Interviewer: The target is a MerR family transcriptional regulator from Rhizobiaceae, and the binder is an 89-residue minibinder.

Target sequence: MDDAARLNADRTSEPKALHSARKMPQIGLPDRLPPEPLTIADMAELFGVTHRTLHFYEEKGLISSERAGAMRVYGHDDVTRMAVVSACREGGMPVAVIQDMLGAMDEAATPEQADAIFRDTLVSCKRELTAGISTIRRQMQQIENLLNQVVPDHPAADETHPALTEREIQCLKMMADGLSIERIAAAFAITPLEADALEKDVIARLGAANRSQSIAKALIAGLISD

Starting binder sequence: MSEEERRNELLQRLAEELVRKGSELLGIPPSPELKAYASLAVSLRFGSGFTEDEVRRLREVLEEFAKDEENRRALEKFVAFVEEVLDAL

Folding the sequences together gives this model.
Amino acid sequence: MDDAARLNADRTSEPKALHSARKMPQIGLPDRLPPEPLTIADMAELFGVTHRTLHFYEEKGLISSERAGAMRVYGHDDVTRMAVVSACREGGMPVAVIQDMLGAMDEAATPEQADAIFRDTLVSCKRELTAGISTIRRQMQQIENLLNQVVPDHPAADETHPALTEREIQCLKMMADGLSIERIAAAFAITPLEADALEKDVIARLGAANRSQSIAKALIAGLISD
Amino acid sequence: MSEEERRNELLQRLAEELVRKGSELLGIPPSPELKAYASLAVSLRFGSGFTEDEVRRLREVLEEFAKDEENRRALEKFVAFVEEVLDAL
């Protein structure tokens, strides 16, 4: 009686667990997993990510959680999925590509089809990354070639300590943060033409040749505190 | 656009790309100190725009930045990256 009941329970449990785990690639998993259920803190520690990153991934549908009261909890199938997501993100794969890949894998009829989708996505992303790196290196080489053709100008006369206005200091801080002329214009409620002139005035007052030099000279002068 | 303005624009773009790619590849956040170093490195390689006094003062700024161990490690990685990229050109 007890042996027959135990055998029936084992058969019922095994098929469900095997099917669920088999469709996800088993990559990037730690040697030992914490017991289920895992909290968001457990997931964050396990994968070396912030809680904010886990919330973002859930918002994008890359992972999911269940509720135990008010708390988000995760099972080992969720860990397996997060391991795939984490490995892809470390490899530089865009979130949108991961979303499409996981969606297609979830709809695959067999684990072999899911593996093929995963493999094909990785190959495609590697090709795109390789092409992107090659493009950037060609762009840098072209800039180098152009620089070698341009006769160096005489340095501008040394700048002294001009008093920057509060407005100019604010502009300088936005330049240091990498804001475009359009975003600086929006922040000051002025036209892009006016923002460009303001930036050029700031650059000139610092005795710089361009925005990048002005940031360095502002640091030297102690004008950047953020 | 004058030849001087084009040259200054090209140098700026190179410095900005060094920071963007370096931060991405090395996993370090950009900072004004890394941006300042990139601008100096590009200026020394391809032209002038810093006096000897400004170079010395920038070195002092970077030394102060590097007193924090995390900043020191980030700066060392970034310097090595910039040198590798500029030497390959």
């Amino acid at each position: 009686m007890d042996d027959a009941a135990r055998l029936n329970a084992d058969r019922t449990s095994e098929p469900k667990a095997l099917h669920s785990a088999r469709k996800m690639p088993q990559i990037g998993l730690p040697d030992r997993l914490p017991p289920e259920p895992l909290t968001i803190a457990d997931m964050a520690e396990l994968f070396g990510v912030t809680h904010r990153t886990l919330h973002f991934y859930e918002e994008k549908g890359l992972i999911s959680s269940e509720r135990a009261g008010a708390m988000r909890v995760y099972g080992h199938d969720d860990v397996t999925r997060m391991a795939v997501v984490s490995a892809c993100r470390e490899g530089g794969m865009p979130v949108a590509v991961i979303q499409d890949m996981l969606g297609a894998m979830d709809e695959a009829a067999t684990p072999e089809q899911a593996d093929a989708i995963f493999r094909d996505t990785l190959v495609s992303c590697k090709r795109e990354l390789t092409a992107g790196i090659s493009t950037i290196r060609r762009q840098m080489q072209q800039i180098e070639n152009l620089l070698n053709q341009v006769v160096p100008d005489h340095p501008a006369a040394d700048e002294t300590h001009p008093a920057l206005t509060e407005r100019e200091i604010q502009c300088l801080k936005m330049m240091a943060d990498g804001l475009s002329i359009e975003r600086i214009a929006a922040a000051f409620a002025i036209t892009p033409l006016e923002a460009d002139a303001l930036e050029k005035d700031v650059i000139a007052r610092l005795g710089a040749a361009n925005r990048s030099q002005s940031i360095a000279k502002a640091l030297i002068a102690g004008l950047i505190s953020d | 656009m004058s030849e001087e303005e084009r040259r200054n624009e090209l140098l700026q773009r190179l410095a900005e790309e060094l920071v963007r790619k370096g931060s991405e590849l090395l996993g370090i956040p950009p900072s004004p100190e890394l941006k300042a170093y990139a601008s100096l490195a590009v200026s020394l390689r391809f032209g002038s725009g810093f006096t000897e006094d400004e170079v010395r003062r920038l070195r002092e700024v970077l030394e102060e930045f590097a007193k924090d161990e995390e900043n020191r490690r980030a700066l060392e990685k970034f310097v090595a990256f910039v040198e590798e990229v500029l030497d390959a050109l």

Every verdict on binding here is a computer's estimate of the interface, and the structures are modelled too; nothing has been measured. The first variant carries P32R and E33H, side by side. What happens?

Designer: The modelled interface improves, and both replacements carry forward. They sit on the binder's helix 2. The starting design has no confidently predicted pose, so there are no reliable old contacts to compare. In the new model, Arg32 lies against the target's Ala176, pairs its positive charge with the target's Asp177 and hydrogen-bonds to the backbone of the target's Ser225. His33 rests on the target's Leu219 and Asp226. A likely reason is charge: arginine suits an acidic neighbour, where proline has no charge to offer. The pair is tested together, so neither gets sole credit.

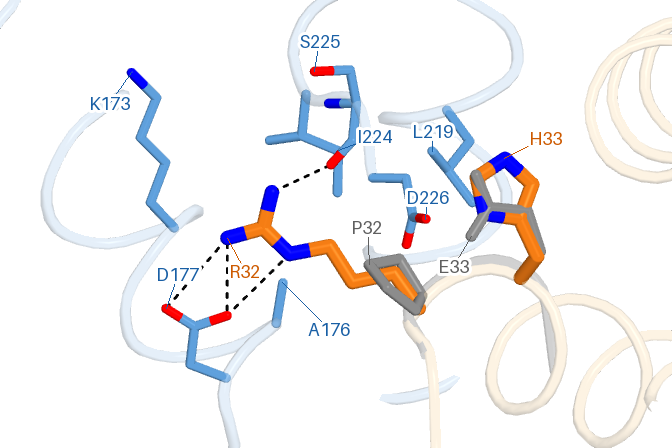
Close-up of P32R and E33H near the target's Asp177, Leu219, Ser225 and Asp226, with old side chains gray, new ones orange and target residues blue. Throughout, dashed lines are the polar contacts of just the one model drawn; some don't hold up in repeat predictions, and the text doesn't count them.

Interviewer: Next, from that parent sequence, L44Q, also on helix 2.

Designer: The modelled interface stays about the same, so Leu44 remains. Neither leucine nor glutamine has a steady contact with the target, which probably explains the indifference. Some contacts appear on helix 4, where Phe81 and Val85 meet the target's Ile133 and Leu86 meets its Met140, but they bring no clear predicted gain.

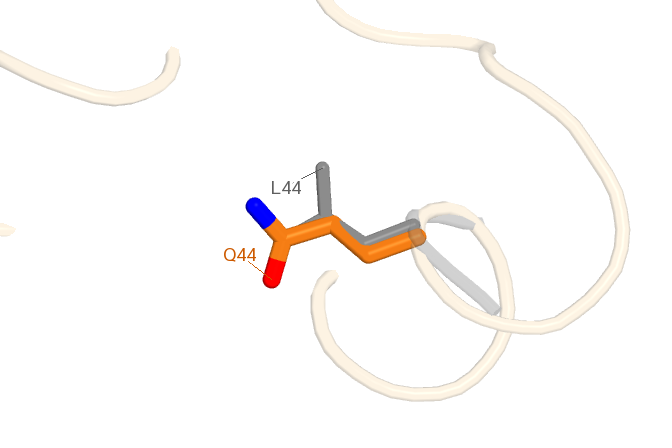
Close-up of L44Q, with no target residue near enough to be drawn.

Interviewer: Then K35F on helix 2, together with E70P on helix 4?

Designer: The modelled interface deteriorates, and the parent sequence stands. In it, Lys35 hydrogen-bonds to the backbone of the target's Ala176 and lies along its Ile215, while Glu70 hydrogen-bonds to the target's Thr53. With both replacements the model no longer places the binder confidently. Phenylalanine can be greasy against Ile215 but cannot replace lysine's hydrogen bond, and proline tends to disrupt helices. Either could be responsible.

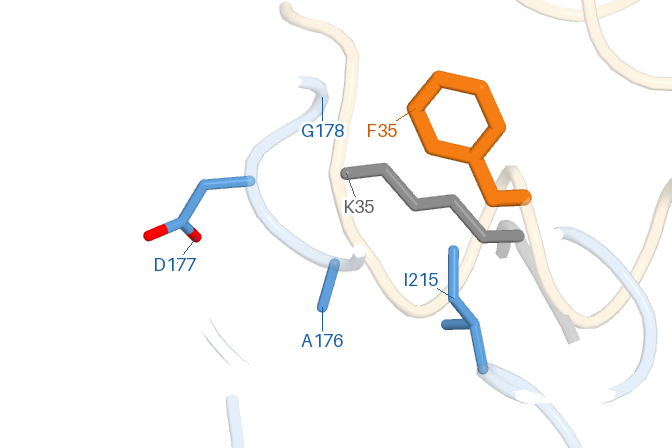
Close-up of K35F, with the target's Ala176, Asp177, Gly178 and Ile215.

Interviewer: A broader variant: E16L on helix 1, F46D on helix 2, and R73N and K77L on helix 4.

Designer: The modelled interface deteriorates, and none of the four is kept. Glu16 only grazes the target's Arg211 and Ser212, and Leu16 keeps just a slight touch on Ser212. Phe46 gives up its packing on the target's Glu144 and Leu147 when it becomes aspartate. Arg73 loses a salt bridge with the target's Glu90 and a hydrogen bond to the backbone of Gly48. Lys77 leaves Glu90, and Leu77 sits against Gly92 instead.

New contacts from Gln12 to the target's Ser212 and from Glu69 to its Thr50 don't make up the difference. Losing positive charge beside Glu90 is a plausible cost, though the four changes can't be separated.

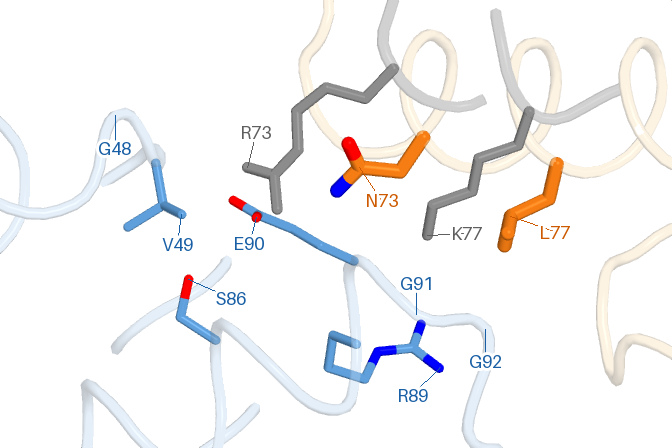
Close-up of R73N and K77L, with the target's Gly48, Glu90 and Gly92.

Interviewer: Position 33 again, now H33R alone.

Designer: The modelled interface holds level, so His33 stays. Arginine keeps the contacts with the target's Leu219 and Asp226 and adds a salt bridge with Asp226. That looks like an upgrade on paper, yet the prediction shows no clear benefit. The contacts don't say why; the position seems to accept either side chain.

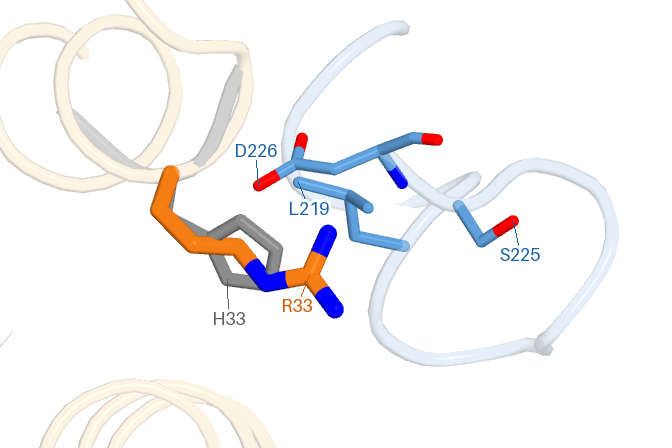
Close-up of H33R, with the target's Leu219, Ser225 and Asp226.

Interviewer: Now four together: M1P at the start of the chain, Q12D and E16Q on helix 1, and F81Y on helix 4.

Designer: The modelled interface improves, and all four join the parent sequence. Gln12 lies against the target's Asn210 and Arg211 and hydrogen-bonds to Arg211's backbone. Asp12 keeps Asn210 but shifts its hydrogen bonds to Ser212, reaching both that residue's backbone and its side chain. A short, charged aspartate plausibly suits this polar patch.

Residue 1 has no steady contact either way, Gln16 merely brushes Ser212, and Tyr81 loses Phe81's contact with the target's Ile136. The pose also shifts: the backbone of Ser48 now hydrogen-bonds to the target's Gln213, while Arg7 loses its contacts with Val150, Pro152 and Asp153. Credit belongs to the group.

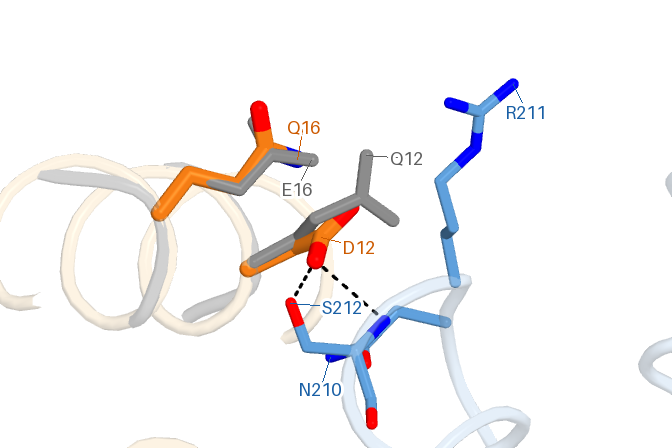
Close-up of Q12D and E16Q, with the target's Asn210, Arg211 and Ser212.

Interviewer: From there, D12Y, A15S and Q16R on helix 1, with S39Y on helix 2.

Designer: The modelled interface deteriorates sharply, and the confident pose disappears. The parent sequence is unchanged. Before, Asp12 holds Ser212 through its hydrogen bonds, Ala15 and Gln16 lightly touch the same residue, and Ser39 packs on it while hydrogen-bonding to the backbone of Gln213. Two large tyrosines replacing small side chains around Ser212 may simply crowd the site, though the variant doesn't isolate them from the other two changes.

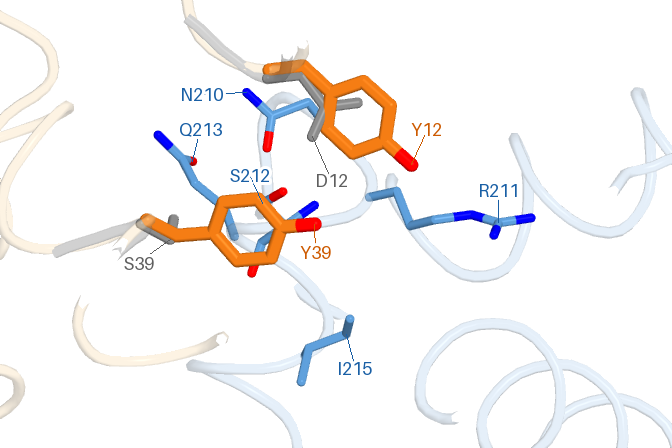
Close-up of D12Y and S39Y, with the target's Asn210, Ser212, Gln213 and Ile215.

Interviewer: A single conservative change, R45K on helix 2?

Designer: No real change in the modelled interface, so Arg45 stays. The pose moves somewhat, but neither side chain has a steady contact with the target, and both carry a positive charge. There is little here for the prediction to reward or punish.

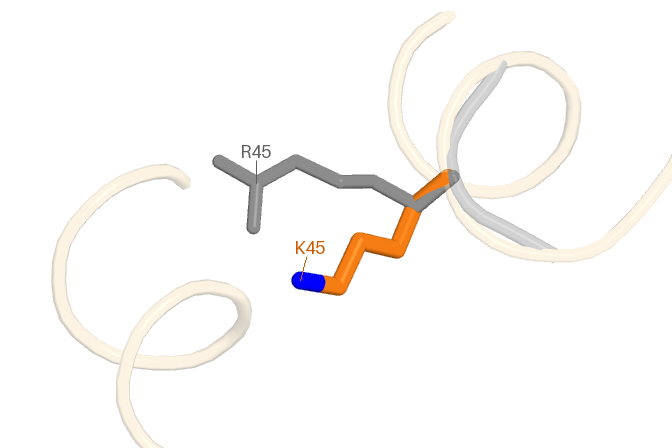
Close-up of R45K, with no target residue near enough to be drawn.

Interviewer: L58F on helix 3, with E84R on helix 4.

Designer: The modelled interface deteriorates, and both are dropped. Leu58 packs on the target's Ile220, and so does Phe58, so that contact survives. Residue 84 has no steady contact before or after. What changes is nearby: the pose shifts, Phe50 gains Ile220, and Glu54 loses its packing on the target's Lys217 and Ile220. The larger aromatic ring may force that rearrangement, but E84R can't be ruled out as a contributor.

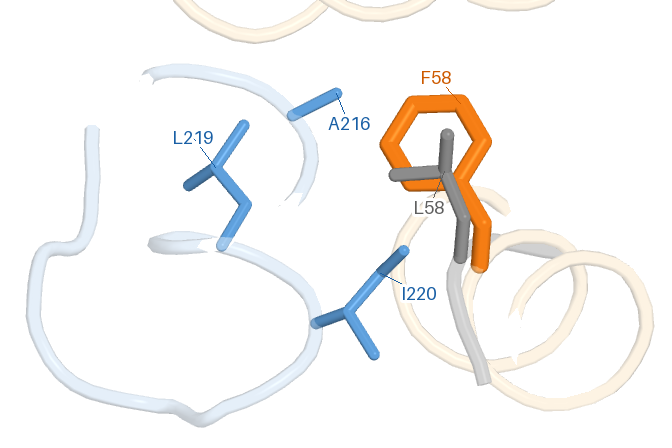
Close-up of L58F, with the target's Ala216, Leu219 and Ile220.

Interviewer: R13H on helix 1 and S39A on helix 2.

Designer: The modelled interface improves, and both are carried forward. The contacts alone wouldn't suggest it: Ala39 still packs on Ser212 but gives up serine's hydrogen bond to the backbone of Gln213, and residue 13 has no steady contact in either version. The pose shifts as well. Perhaps a small nonpolar side chain fits snugly enough here to make the hydrogen bond dispensable, but R13H shares the credit.

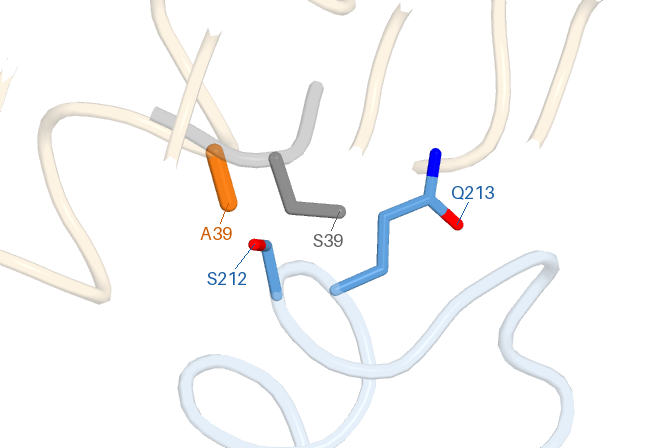
Close-up of S39A, with the target's Ser212 and Gln213.

Interviewer: With Ala39 in place, D12S and A15S on helix 1, S43A on helix 2 and V79S on helix 4.

Designer: The modelled interface deteriorates badly, so the parent sequence stays put. Ser12 retains contact with Asn210 and hydrogen bonds with Ser212, even adding one from its own backbone. Ser15 still only skims Ser212. The visible losses lie elsewhere: Ser43's hydrogen bond to Gln213, Val79's packing on the target's Ile136, and a salt bridge between Arg57 and the target's Glu159. Losing several supports at once may explain the drop, but no single replacement can be blamed.

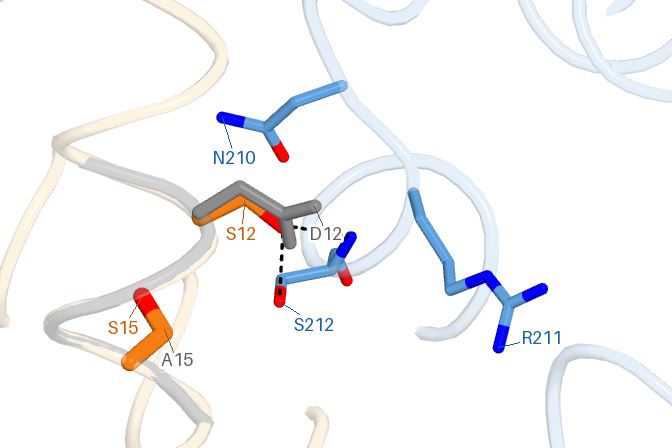
Close-up of D12S and A15S, with the target's Asn210, Arg211 and Ser212.

Interviewer: L11N alone, on helix 1.

Designer: The modelled interface improves, and Asn11 enters the parent sequence. Since this is the only replacement, the gain can be assigned to it. Both side chains make just a light contact with the target's Asn210, and the pose shifts. Asparagine is polar, so it probably sits more comfortably than leucine beside a polar neighbour, although so slight a contact doesn't fully account for the result.

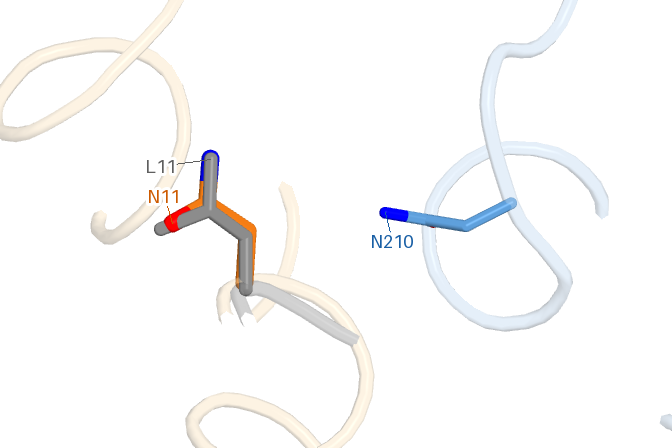
Close-up of L11N, with the target's Asn210.

Interviewer: Position 35 returns: K35I, with S48G in the loop after helix 2.

Designer: The modelled interface deteriorates, and Lys35 and Ser48 remain. Ile35 packs on the target's Ser212 and Ile215 but loses lysine's hydrogen bond to the backbone of Ala176. Gly48 barely meets Gln213, where the backbone of Ser48 had hydrogen-bonded. Arg73 picks up a salt bridge with Glu90, without rescuing the prediction. Extra greasy contact seems a poor trade for lost polar ones, but the two replacements share the blame.

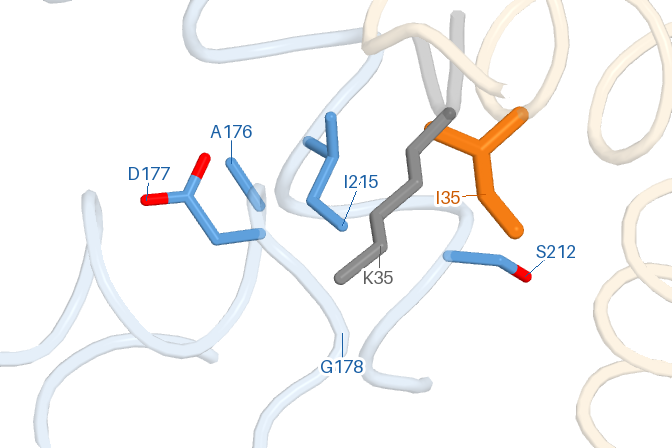
Close-up of K35I, with the target's Ala176, Ser212 and Ile215.

Interviewer: K35I again, this time with A39S.

Designer: The modelled interface deteriorates here too, and neither is kept. Ile35 again trades the Ala176 hydrogen bond for packing on Ser212 and Ile215. Ser39 regains its hydrogen bond to the backbone of Gln213, but as the pose shifts, Ser48 loses its own bond to that residue. Losing lysine's polar contact is a plausible cause, with A39S possibly adding to it.

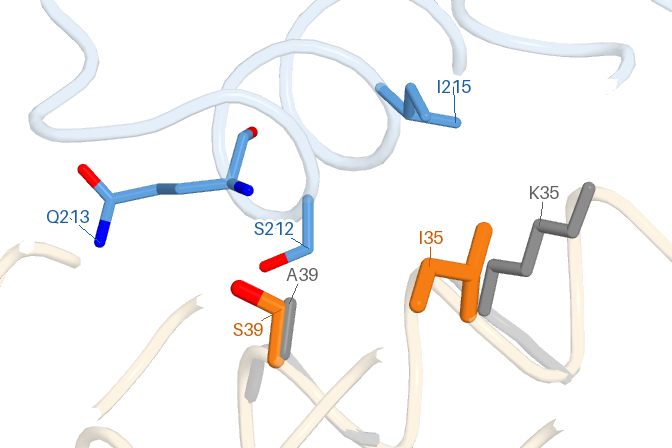
Close-up of K35I and A39S, with the target's Ser212, Gln213 and Ile215.

Interviewer: And D12K on helix 1, with S43T and R45S on helix 2 and E84V on helix 4?

Designer: The modelled interface deteriorates severely, and the parent sequence is retained. Lys12 still lies against Asn210 but loses both of aspartate's hydrogen bonds to Ser212. Thr43 gains a hydrogen bond to Gln213, while positions 45 and 84 have no steady contact before or after. Reversing the charge at position 12, with Arg211 close by, is the likeliest problem, though it isn't tested alone.

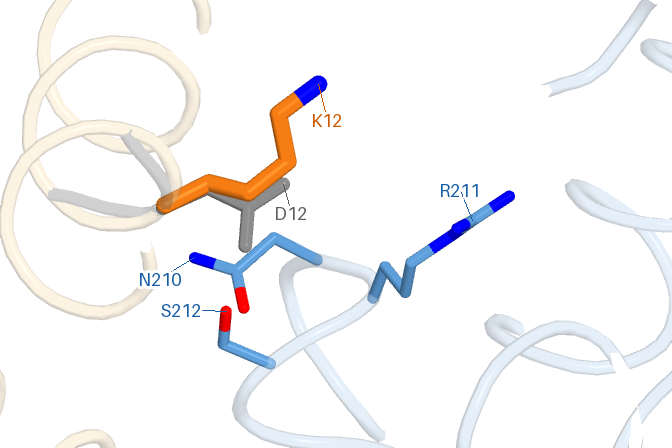
Close-up of D12K, with the target's Asn210, Arg211 and Ser212.

Interviewer: So which sequence stands as the overall best?

Designer: The parent sequence that includes L11N. Its modelled interface is far better than the starting design's, and its pose is predicted with confidence.

Final binder sequence: PSEEERRNELNDHLAQELVRKGSELLGIPPSRHLKAYAALAVSLRFGSGFTEDEVRRLREVLEEFAKDEENRRALEKFVAYVEEVLDAL

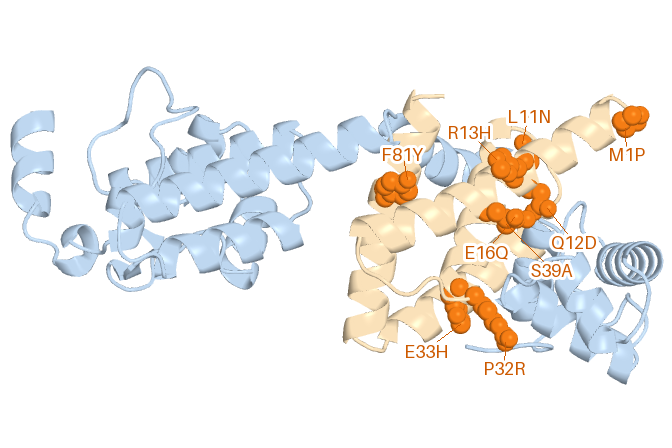
The whole final complex, with the target pale blue, the binder pale orange and the side chains that differ from the start shown as orange spheres.

Interviewer: What does this target want from a binder?

Designer: The predictions favor a mix of polar anchors and compact greasy contacts. On helix 1, position 12 favors aspartate, facing the target's Asn210 and Ser212; tyrosine, serine and lysine all appear in variants that fare much worse, though always in company. Beside it, asparagine is favored over leucine at position 11, on the clearer evidence of a single replacement.

On helix 2, Arg32 answers Asp177, and position 33 tolerates histidine or arginine. Position 35 favors lysine, which combines a polar bond at Ala176 with packing on Ile215; phenylalanine and isoleucine accompany poorer predictions. Position 39 seems to want something small, with alanine in the best design and tyrosine in a variant that loses its pose.

Further along, the backbones of Ser48 and Gly49 bond to Gln213 and Lys217. Phe50, Glu54, Arg57, Leu58 and Val61 cover the stretch from Gln213 to Ile220, where Glu54 also pairs with Lys217's positive charge. Leucine looks preferable to phenylalanine at 58, with some doubt because E84R came along. The things to avoid are bulk around Ser212, positive charge at position 12, and giving up lysine's polar contact at 35 for more grease. An added contact is no guarantee either: H33R gains a salt bridge and the prediction doesn't move.